# Fitting a nanobody to a greasy patch ringed with charge

A surface that mixes exposed hydrophobic side chains with lysines and glutamates asks two things of a binder: to cover the greasy part closely, and to avoid leaving nearby charges buried without partners. Such a site lay on the target here, 50S ribosomal protein L9, chloroplastic, from Dictyosteliales (possibly one domain of it).

Target sequence: MISSFCLKNNKSSLSLVTSTLRQTESKSYYATEKKKVSVILSEDIPKVGQKGEELEVSKGFARNFFFMKGLAVHATHENRKLYEEFSKKIDYSSRIAEKNNAKAIKSLKKDPKITVMRRSTASGVPVETITPENISYSLKRRRGVIIDSANIIFPDQINTFGDHNIKVVFGPVEIEAVVQFGML

Starting nanobody: QVQLVESGGGSVQAGGSLRLSCAASGVISSNTIFGWFRQAPGKQREFVAAIFAGSGTTYYADSVKGRFTITRDNAKNTMYLQMDSLKPEDTAVYYCNANDLLSGYDFDEYWGQGTQVTVSS

Computed backbone of the complex, before any changes:
């Protein structure tokens, strides 16, 4: 709110009261978990998956597109059994790298600041230099994203506390990020 | 993160044509399916058309087949919906959608804010 008052405020304070409202209608209609379903592809779809492969999609996307056009079926016990021979033959190795890259790009665009912390010497200088391997490890541990350290480009050494611009490359795509080098 | 921005909506008389555009910002993987969906007042959102980023394969709802054409310009990262022979029943808010589908992993679904199409008799 807004505030021209037609209704009594039932709490004495205001944060964004209208935002907490979340309207009773939409709240009572909202399922608390993500509305997703597992589907089994009923045919090969280049760059998406192979017949017999399971995917997770939003419930609406499945109902309104995949099931409607006959591209997938529900991942029920029966359908898993029906597609078992196709499912066993699927080789996922070639697509894992694309998924890792997509997840990493999304993570870095959402939050380009990567914090690393090190002890200082008595003079306030970091006890060690930060390497691309340190950044790769931090991203895997803190965000669950996999980035080869060879793709993490430092224009200059990171040997002082403070913010340092870096680039992370994914083929032709370059993502700008910032290493926030902090003192323990 | 992908952002989708629709444009090209408006008012037209029955039998007319409109072309919707959906500009995508961010990185688009070859695993992505782009779609147009529409929602008329008081009705559920329904599928209109889709194009697969990897293969270029297209799909259409039966109600629009032969009248609507979905295309994609990879260089501009933009998807189009050419709507010909429009009918009053096509009146709705049209939404651009992108689904990045990766097997064995969580999906990413993006929606635009929608553009109004009004077809008057």
């Amino acid at each position: 709110m807004i505030s021209s008052f037609c209704l009594k405020n039932n709490k004495s304070s205001l944060s964004l009261v209208t935002s907490t409202l979340r309207q009773t209608e939409s709240k009572s209609y909202y399922a608390t978990e993500k509305k997703k379903v597992s589907v089994i592809l009923s045919e090969d779809i280049p760059k998406v998956g192979q017949k017999g492969e399971e995917l997770e999609v939003s419930k609406g996307f499945a109902r309104n597109f995949f099931f409607m056009k006959g591209l997938a079926v529900h991942a029920t016990h029966e359908n898993r059994k029906l597609y078992e021979e196709f499912s066993k033959k699927i080789d996922y190795s070639s697509r894992i790298a694309e998924k890792n890259n997509a997840k990493a790009i999304k993570s870095l665009k959402k939050d380009p600041k990567i914090t690393v912390m090190r002890r200082s010497t008595a003079s306030g200088v970091p006890v060690e230099t930060i390497t691309p391997e340190n950044i790769s490890y931090s991203l895997k541990r803190r965000r669950g994203v996999i980035i080869d350290s060879a793709n993490i480009i430092f224009p200059d050494q990171i040997n002082t506390f403070g913010d340092h611009n870096i680039k992370v490359v994914f083929g032709p795509v370059e993502i700008e990020a910032v290493v926030q080098f902090g003192m323990l | 993160q992908v952002q989708l921005v629709e444009s090209g909506g408006g008012s037209v008389q029955a039998g007319g044509s409109l072309r919707l555009s959906c500009a995508a910002s961010g990185v688009i993987s070859s695993n992505t399916i782009f779609g147009w969906f529409r929602q008329a007042p008081g009705k559920q959102r329904e599928f209109v058309a889709a194009i697969f980023a990897g293969s270029g394969t297209t799909y259409y709802a039966d109600s629009v087949k032969g009248r609507f054409t979905i295309t994609r310009d990879n260089a501009k990262n933009t998807m189009y919906l050419q709507m010909d022979s429009l009918k009053p029943e096509d009146t709705a808010v049209y939404y651009c959608n992108a689904n990045d589908l990766l097997s064995g992993y969580d999906f990413d679904e993006y929606w635009g804010q929608g553009t109004q199409v009004t077809v008057s008799s």

Every structure and outcome below came from prediction, with nothing measured at the bench. Residues are numbered sequentially along each chain, without an antibody numbering scheme.

At the start, the binder's framework, CDR1 and CDR2 covered the target's helical F61, F65 and F66, while CDR3 lay against the strand holding target E56, V57 and S58. Each candidate was made from, and compared with, the best design so far, called the working design.

## Y105S

With Y105S in CDR3, the candidate ranked worse. The tyrosine had rested against target K99, and the serine version could not be placed reliably. Serine may be too short to replace a ring lying along a lysine's hydrocarbon stem.

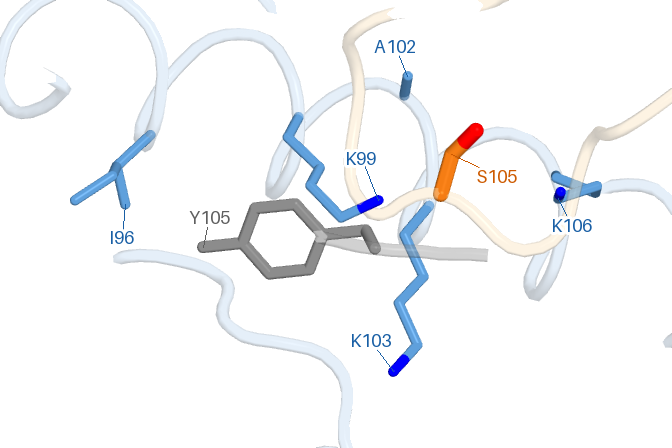
Y105S overlaid on the earlier pose near target I96, K99 and A102, with the old side chain gray, the new one orange and target residues blue. Only one of the repeated predictions is pictured each time, with dashes for its possible hydrogen bonds; the text goes by what most predictions agree on, which may be fewer bonds.

## I33L

I33L in CDR1 sent computed binding sharply down. The isoleucine had nestled against target F61, F65 and F66, whereas the leucine candidate had no dependable pose. The two residues are isomers that branch at different carbons, so shape probably mattered more than greasiness alone.

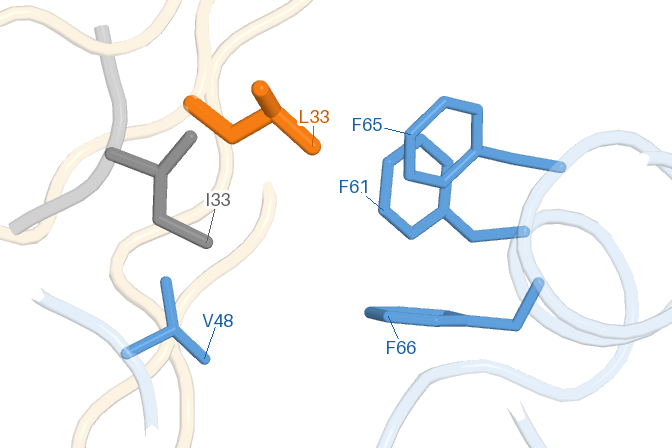
I33L beside target V48, F61, F65 and F66.

## S103G, G104L and F107G

This CDR3 trio, S103G, G104L and F107G, ranked worse. Binder S103 and G104 had only grazed the target, but F107 had lain across target K36, E56, V57 and S58. Losing that ring is a plausible cause, though the pose was uncertain and the edits cannot be separated.

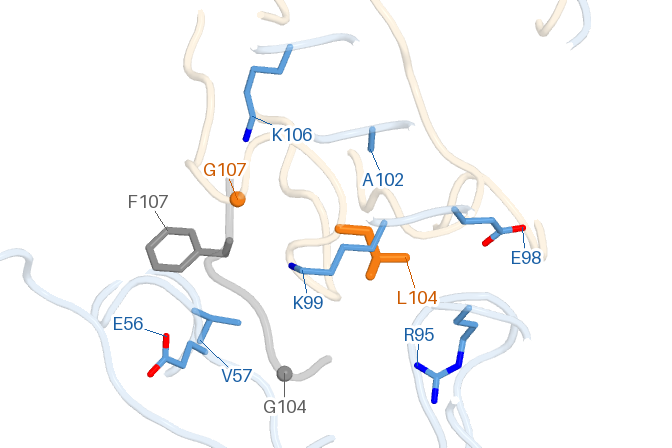
F107G and G104L overlaid on the earlier pose near target E56, V57 and R95.

## D100G

Computed binding fell steeply with D100G in CDR3, and no clear pose emerged. The aspartate had made no consistent contact with the target, so contacts do not explain the loss. Glycine may have loosened the loop.

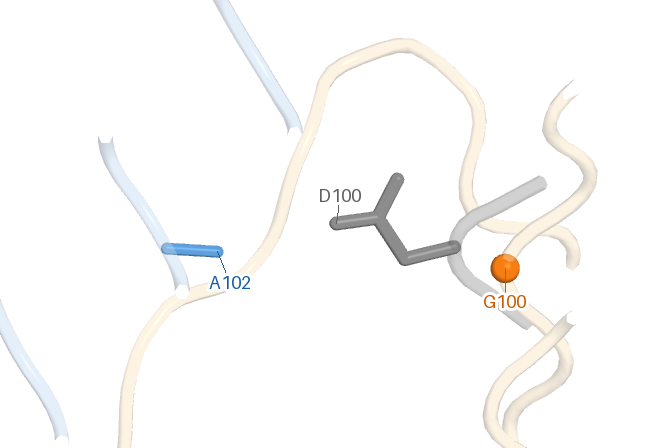
D100G with target A102.

## I33S, G54Y and L102M

Combining I33S, G54Y and L102M, one in each CDR, gave a candidate that ranked far worse and could not be placed reliably. Binder G54 had merely brushed target K47, and binder L102 target A102. A small polar serine against the phenylalanine cluster is the likeliest culprit, though it was not tested alone.

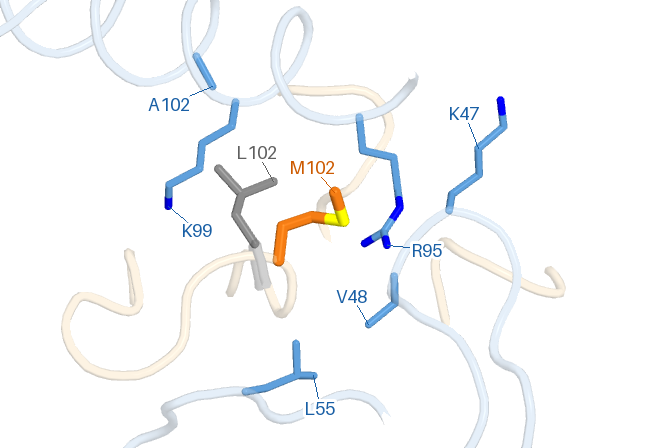
L102M overlaid on the earlier pose near target R95, K99 and A102.

## I33V and D106T

I33V together with D106T drove computed binding far down, leaving the pose uncertain. Valine shortened the side chain facing the target's phenylalanines. Threonine removed a CDR3 charge that had formed a salt bridge with target K36 while sitting near the like-charged target E56. This candidate alone could not show which edit mattered.

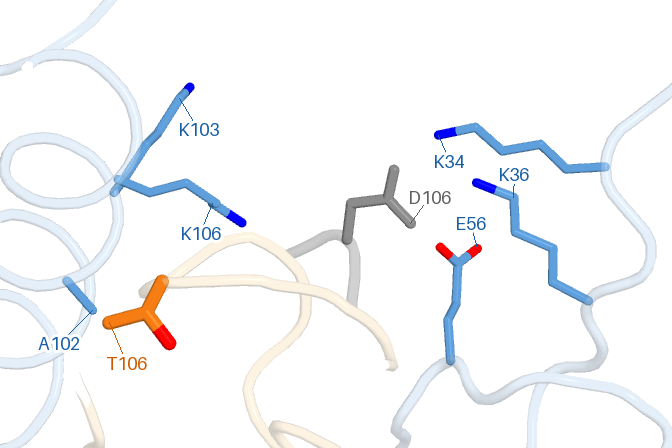
D106T overlaid on the earlier pose near target K36 and E56.

## F52Y, Y59L and D108Y

The candidate carrying F52Y, Y59L and D108Y ranked much worse. In CDR2, F52 had contacted target I45, V48 and F65, and Y59 target F65, K69 and L71. In CDR3, D108 had paired with target K106. A hydroxyl in greasy surroundings, a lost ring or a lost salt bridge could each have contributed, and no reliable pose emerged to distinguish them.

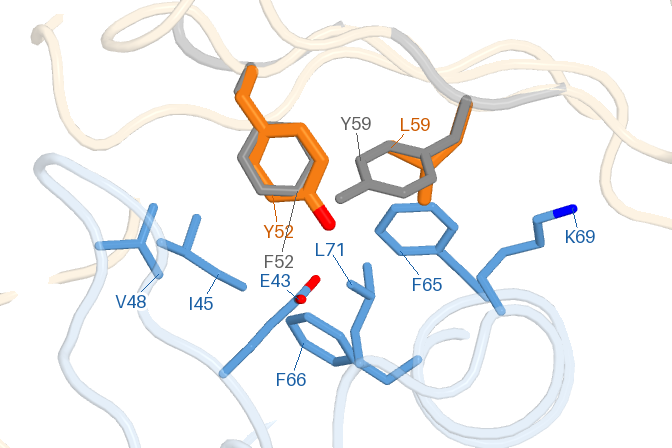
F52Y and Y59L overlaid on the earlier pose near target I45, V48, F65, K69 and L71.

## N31V

N31V in CDR1 also lowered computed binding greatly. The asparagine had leaned on target K47, and the valine version found no settled placement. A branched nonpolar residue may suit this charged edge, or the loop's shape, poorly.

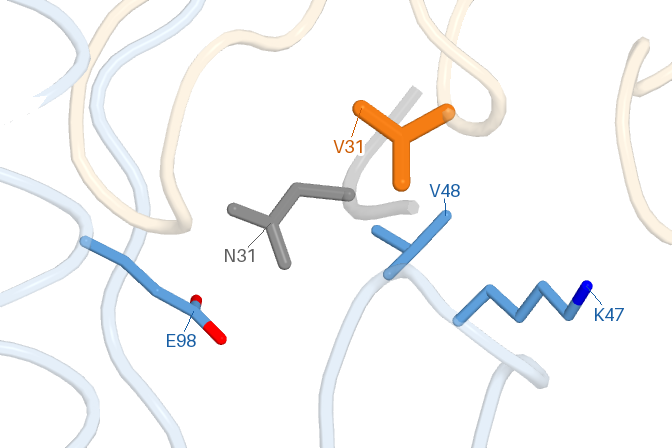
N31V near target K47 and V48.

## D106T

On its own, D106T ranked far better and became the working design. The aspartate had been attracted to target K36 but lay close to the negative target E56. Threonine packed against both and hydrogen-bonded to E56. The pose shifted, and binder F107 reached target V48.

Trading repulsion for a hydrogen bond was apparently worth more than the salt bridge. The result also pointed to I33V as the harmful half of the earlier pair.

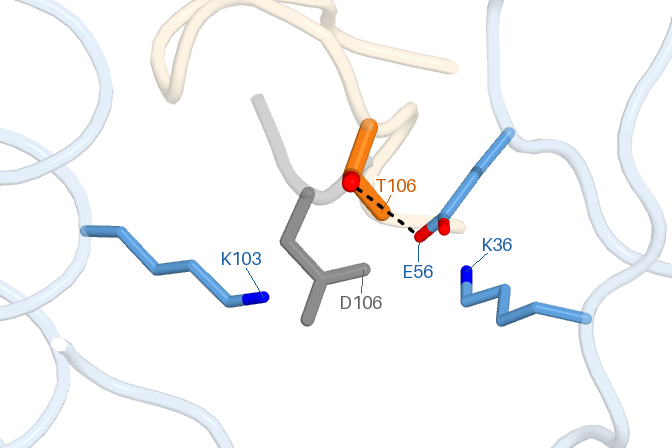
D106T with target K36 and E56, the old binder overlaid on the new pose.

## I33P

Computed binding dropped heavily with I33P. In the shifted pose the isoleucine still contacted target F61, but the proline candidate could not be placed with confidence. Proline constrains the backbone and, like leucine, valine and serine, presumably could not reproduce isoleucine's fit.

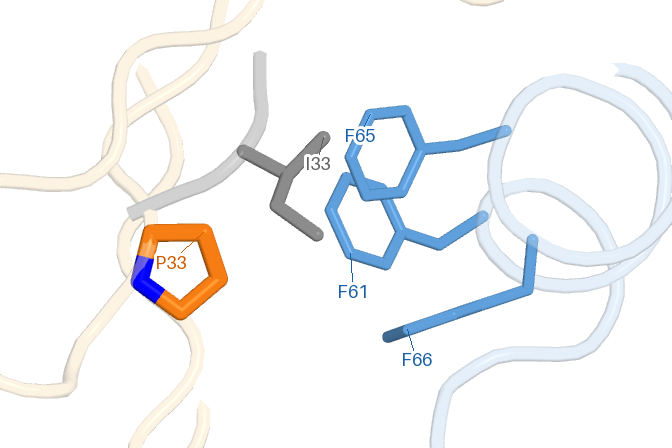
I33P beside target F61, F65 and F66.

## Y105I

Y105I ranked far worse. In the working design, the tyrosine packed against target Y92 and I96, and its backbone hydrogen-bonded to that of target E56. Isoleucine touched target K99 instead, and the pose moved.

Binder L101 regained target F66, and F107 regained target K36 and S58, but binder T106 lost its hold on target K36 and E56. New packing did not seem to compensate for losing the hydrogen bonds to the strand.

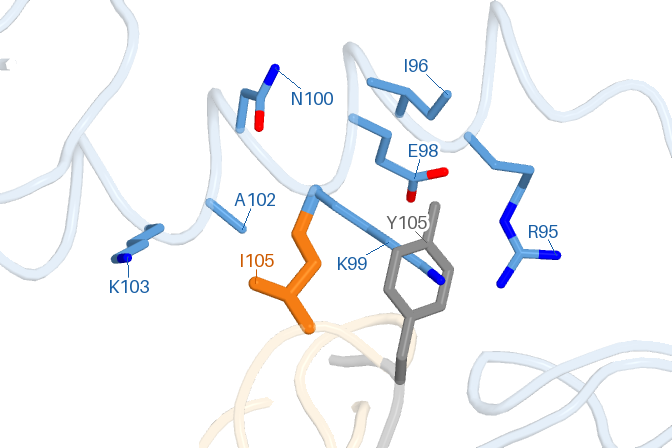
Y105I near target R95, I96 and K99.

## D108I

D108I left computed binding essentially unchanged and was not kept. By now the aspartate only skimmed target K36 and K106, and isoleucine likewise skimmed K36. A hydrogen bond appeared between the backbone of binder G104 and target R95, without evident benefit. This peripheral position seemed to need no charge.

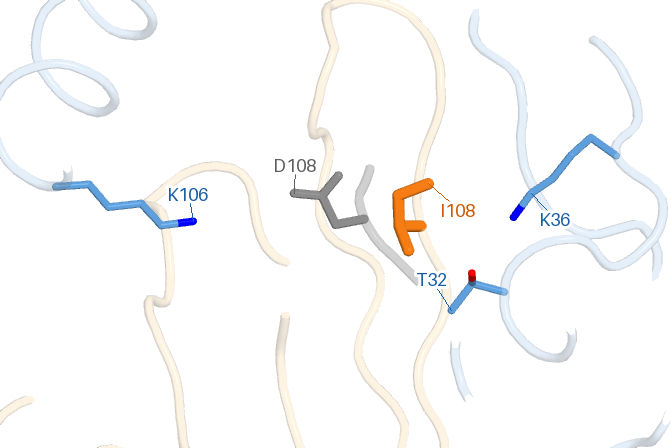
D108I near target T32, K36 and K106.

## S103E and Y105R

With S103E and Y105R, computed binding went up, and both edits entered the working design. Where serine had hardly reached target A102, glutamate formed a salt bridge with target K99.

Arginine kept the backbone pairing with target E56, packed against target L55 and R95, hydrogen-bonded to the backbone of target V48 and formed a salt bridge with target E53. Its long stem and polar tip may have offered reach that serine and isoleucine lacked, despite the nearby positive charge of R95. Neither edit was tested alone, so they share the credit.

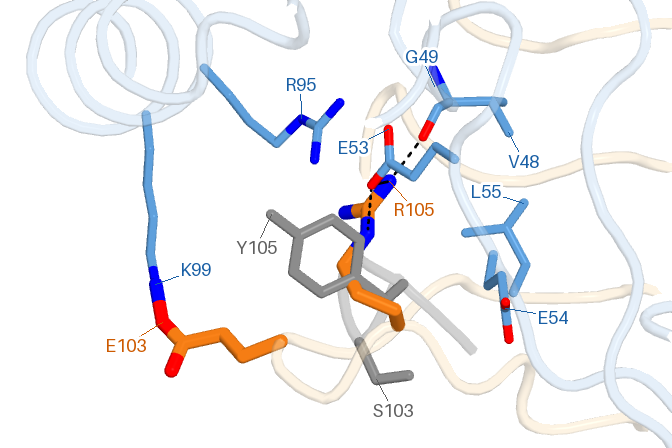
Y105R and S103E with target V48, E53, L55, R95 and K99.

## N99L

N99L in CDR3 ranked much worse. Leucine contacted target F61 just as asparagine had, but the pose shifted and binder F107 lost target V48. Although leucine looks a natural partner for phenylalanine, the smaller polar asparagine may have positioned the loop better.

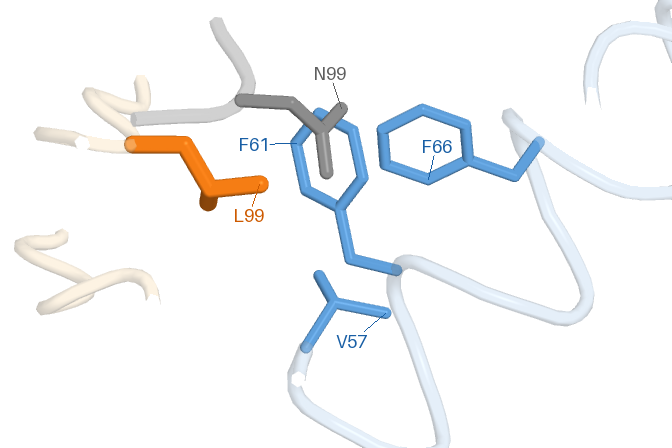
N99L near target V57, F61 and F66.

## L101T, R105L and F107I

Together, L101T, R105L and F107I pulled computed binding far down, and no trustworthy pose remained. Binder L101 had touched target V48, and R105 had supplied the salt bridge to target E53. F107 had packed against target V48, L55, V57 and F66, with its backbone hydrogen-bonded to target K36 and E56. All three side chains shrank, probably weakening CDR3's grip, but their separate effects are unknown.

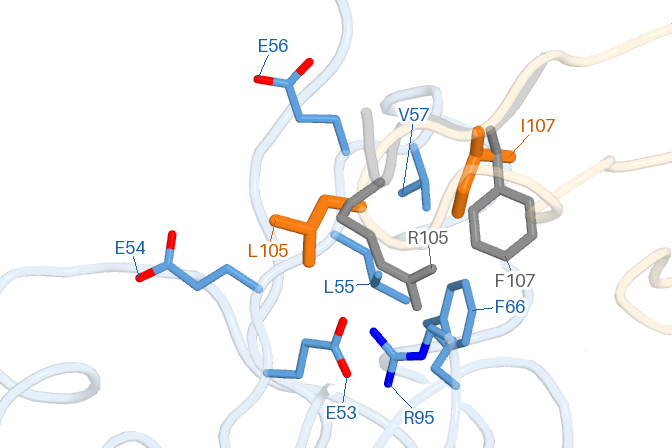
R105L and F107I overlaid on the earlier pose near target E53, L55, E56, V57 and F66.

## S30D, T57R and L102T

The candidate with S30D, T57R and L102T ranked better, and all three edits were kept. In CDR1, serine had only grazed target K47, whereas aspartate packed against it and formed a salt bridge. In CDR2, arginine paired with target E43, where threonine had made no lasting contact. Binder position 102 had no steady partner before or after, and binder F52 gained target L71. The new charge pairs are a plausible explanation, though no edit was isolated.

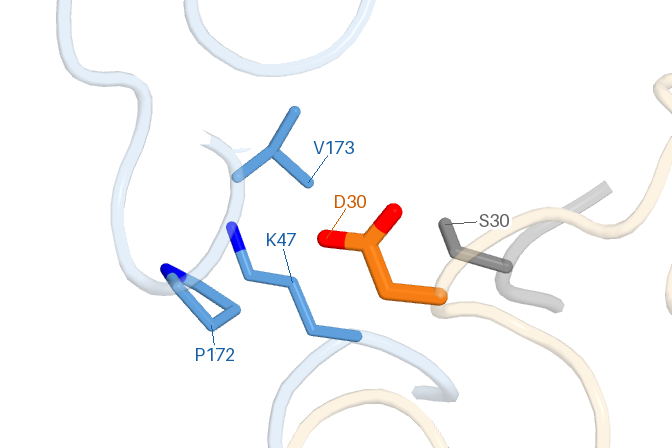
S30D near target K47, P172 and V173.

## The resulting design

The best design overall carried S30D, T57R, L102T, S103E, Y105R and D106T. It ranked far better than the start, and its interface was predicted with confidence.

Final sequence: QVQLVESGGGSVQAGGSLRLSCAASGVISDNTIFGWFRQAPGKQREFVAAIFAGSGRTYYADSVKGRFTITRDNAKNTMYLQMDSLKPEDTAVYYCNANDLTEGRTFDEYWGQGTQVTVSS

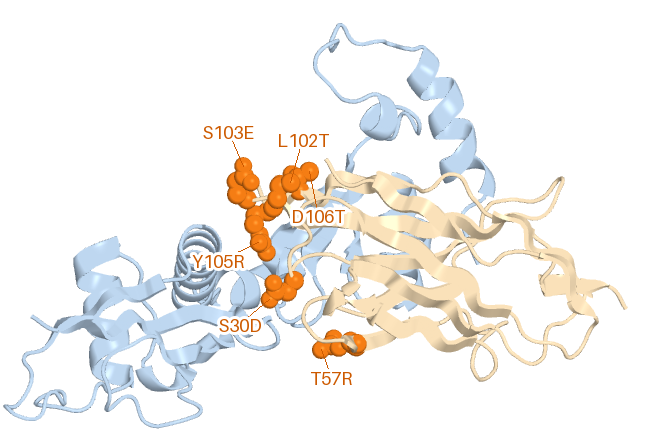
The whole final complex, with the target pale blue, the binder pale orange and side chains that differ from the start as orange spheres.

## What this target wants

The predictions favored close, shape-specific cover for the hydrophobic patch. Binder I33, F37 and N99 met target F61, while binder F47, A50, F52 and Y59 surrounded target F65. Binder F107 laid a large ring against target V48, V57 and F66. Of these positions, only 33 and 99 were edited singly, and they preferred isoleucine and asparagine.

Along the target's strand, the predictions favored backbone pairing from binder positions 105 and 107 to target E56, with a neutral hydrogen-bonding threonine at 106. At the rim, designs with complementary charges ranked better: binder R105 facing target E53, D30 facing target K47 and R57 facing target E43. The salt bridge from binder E103 was not evident in the final model, making its role less certain.

The predictions argued against a negative charge beside target E56, serine or isoleucine at binder position 105, and replacing binder I33 even with a close relative. They also discouraged hydrophobic swaps at binder N31 and N99, and glycine at binder D100, a position that mattered without steadily touching the target.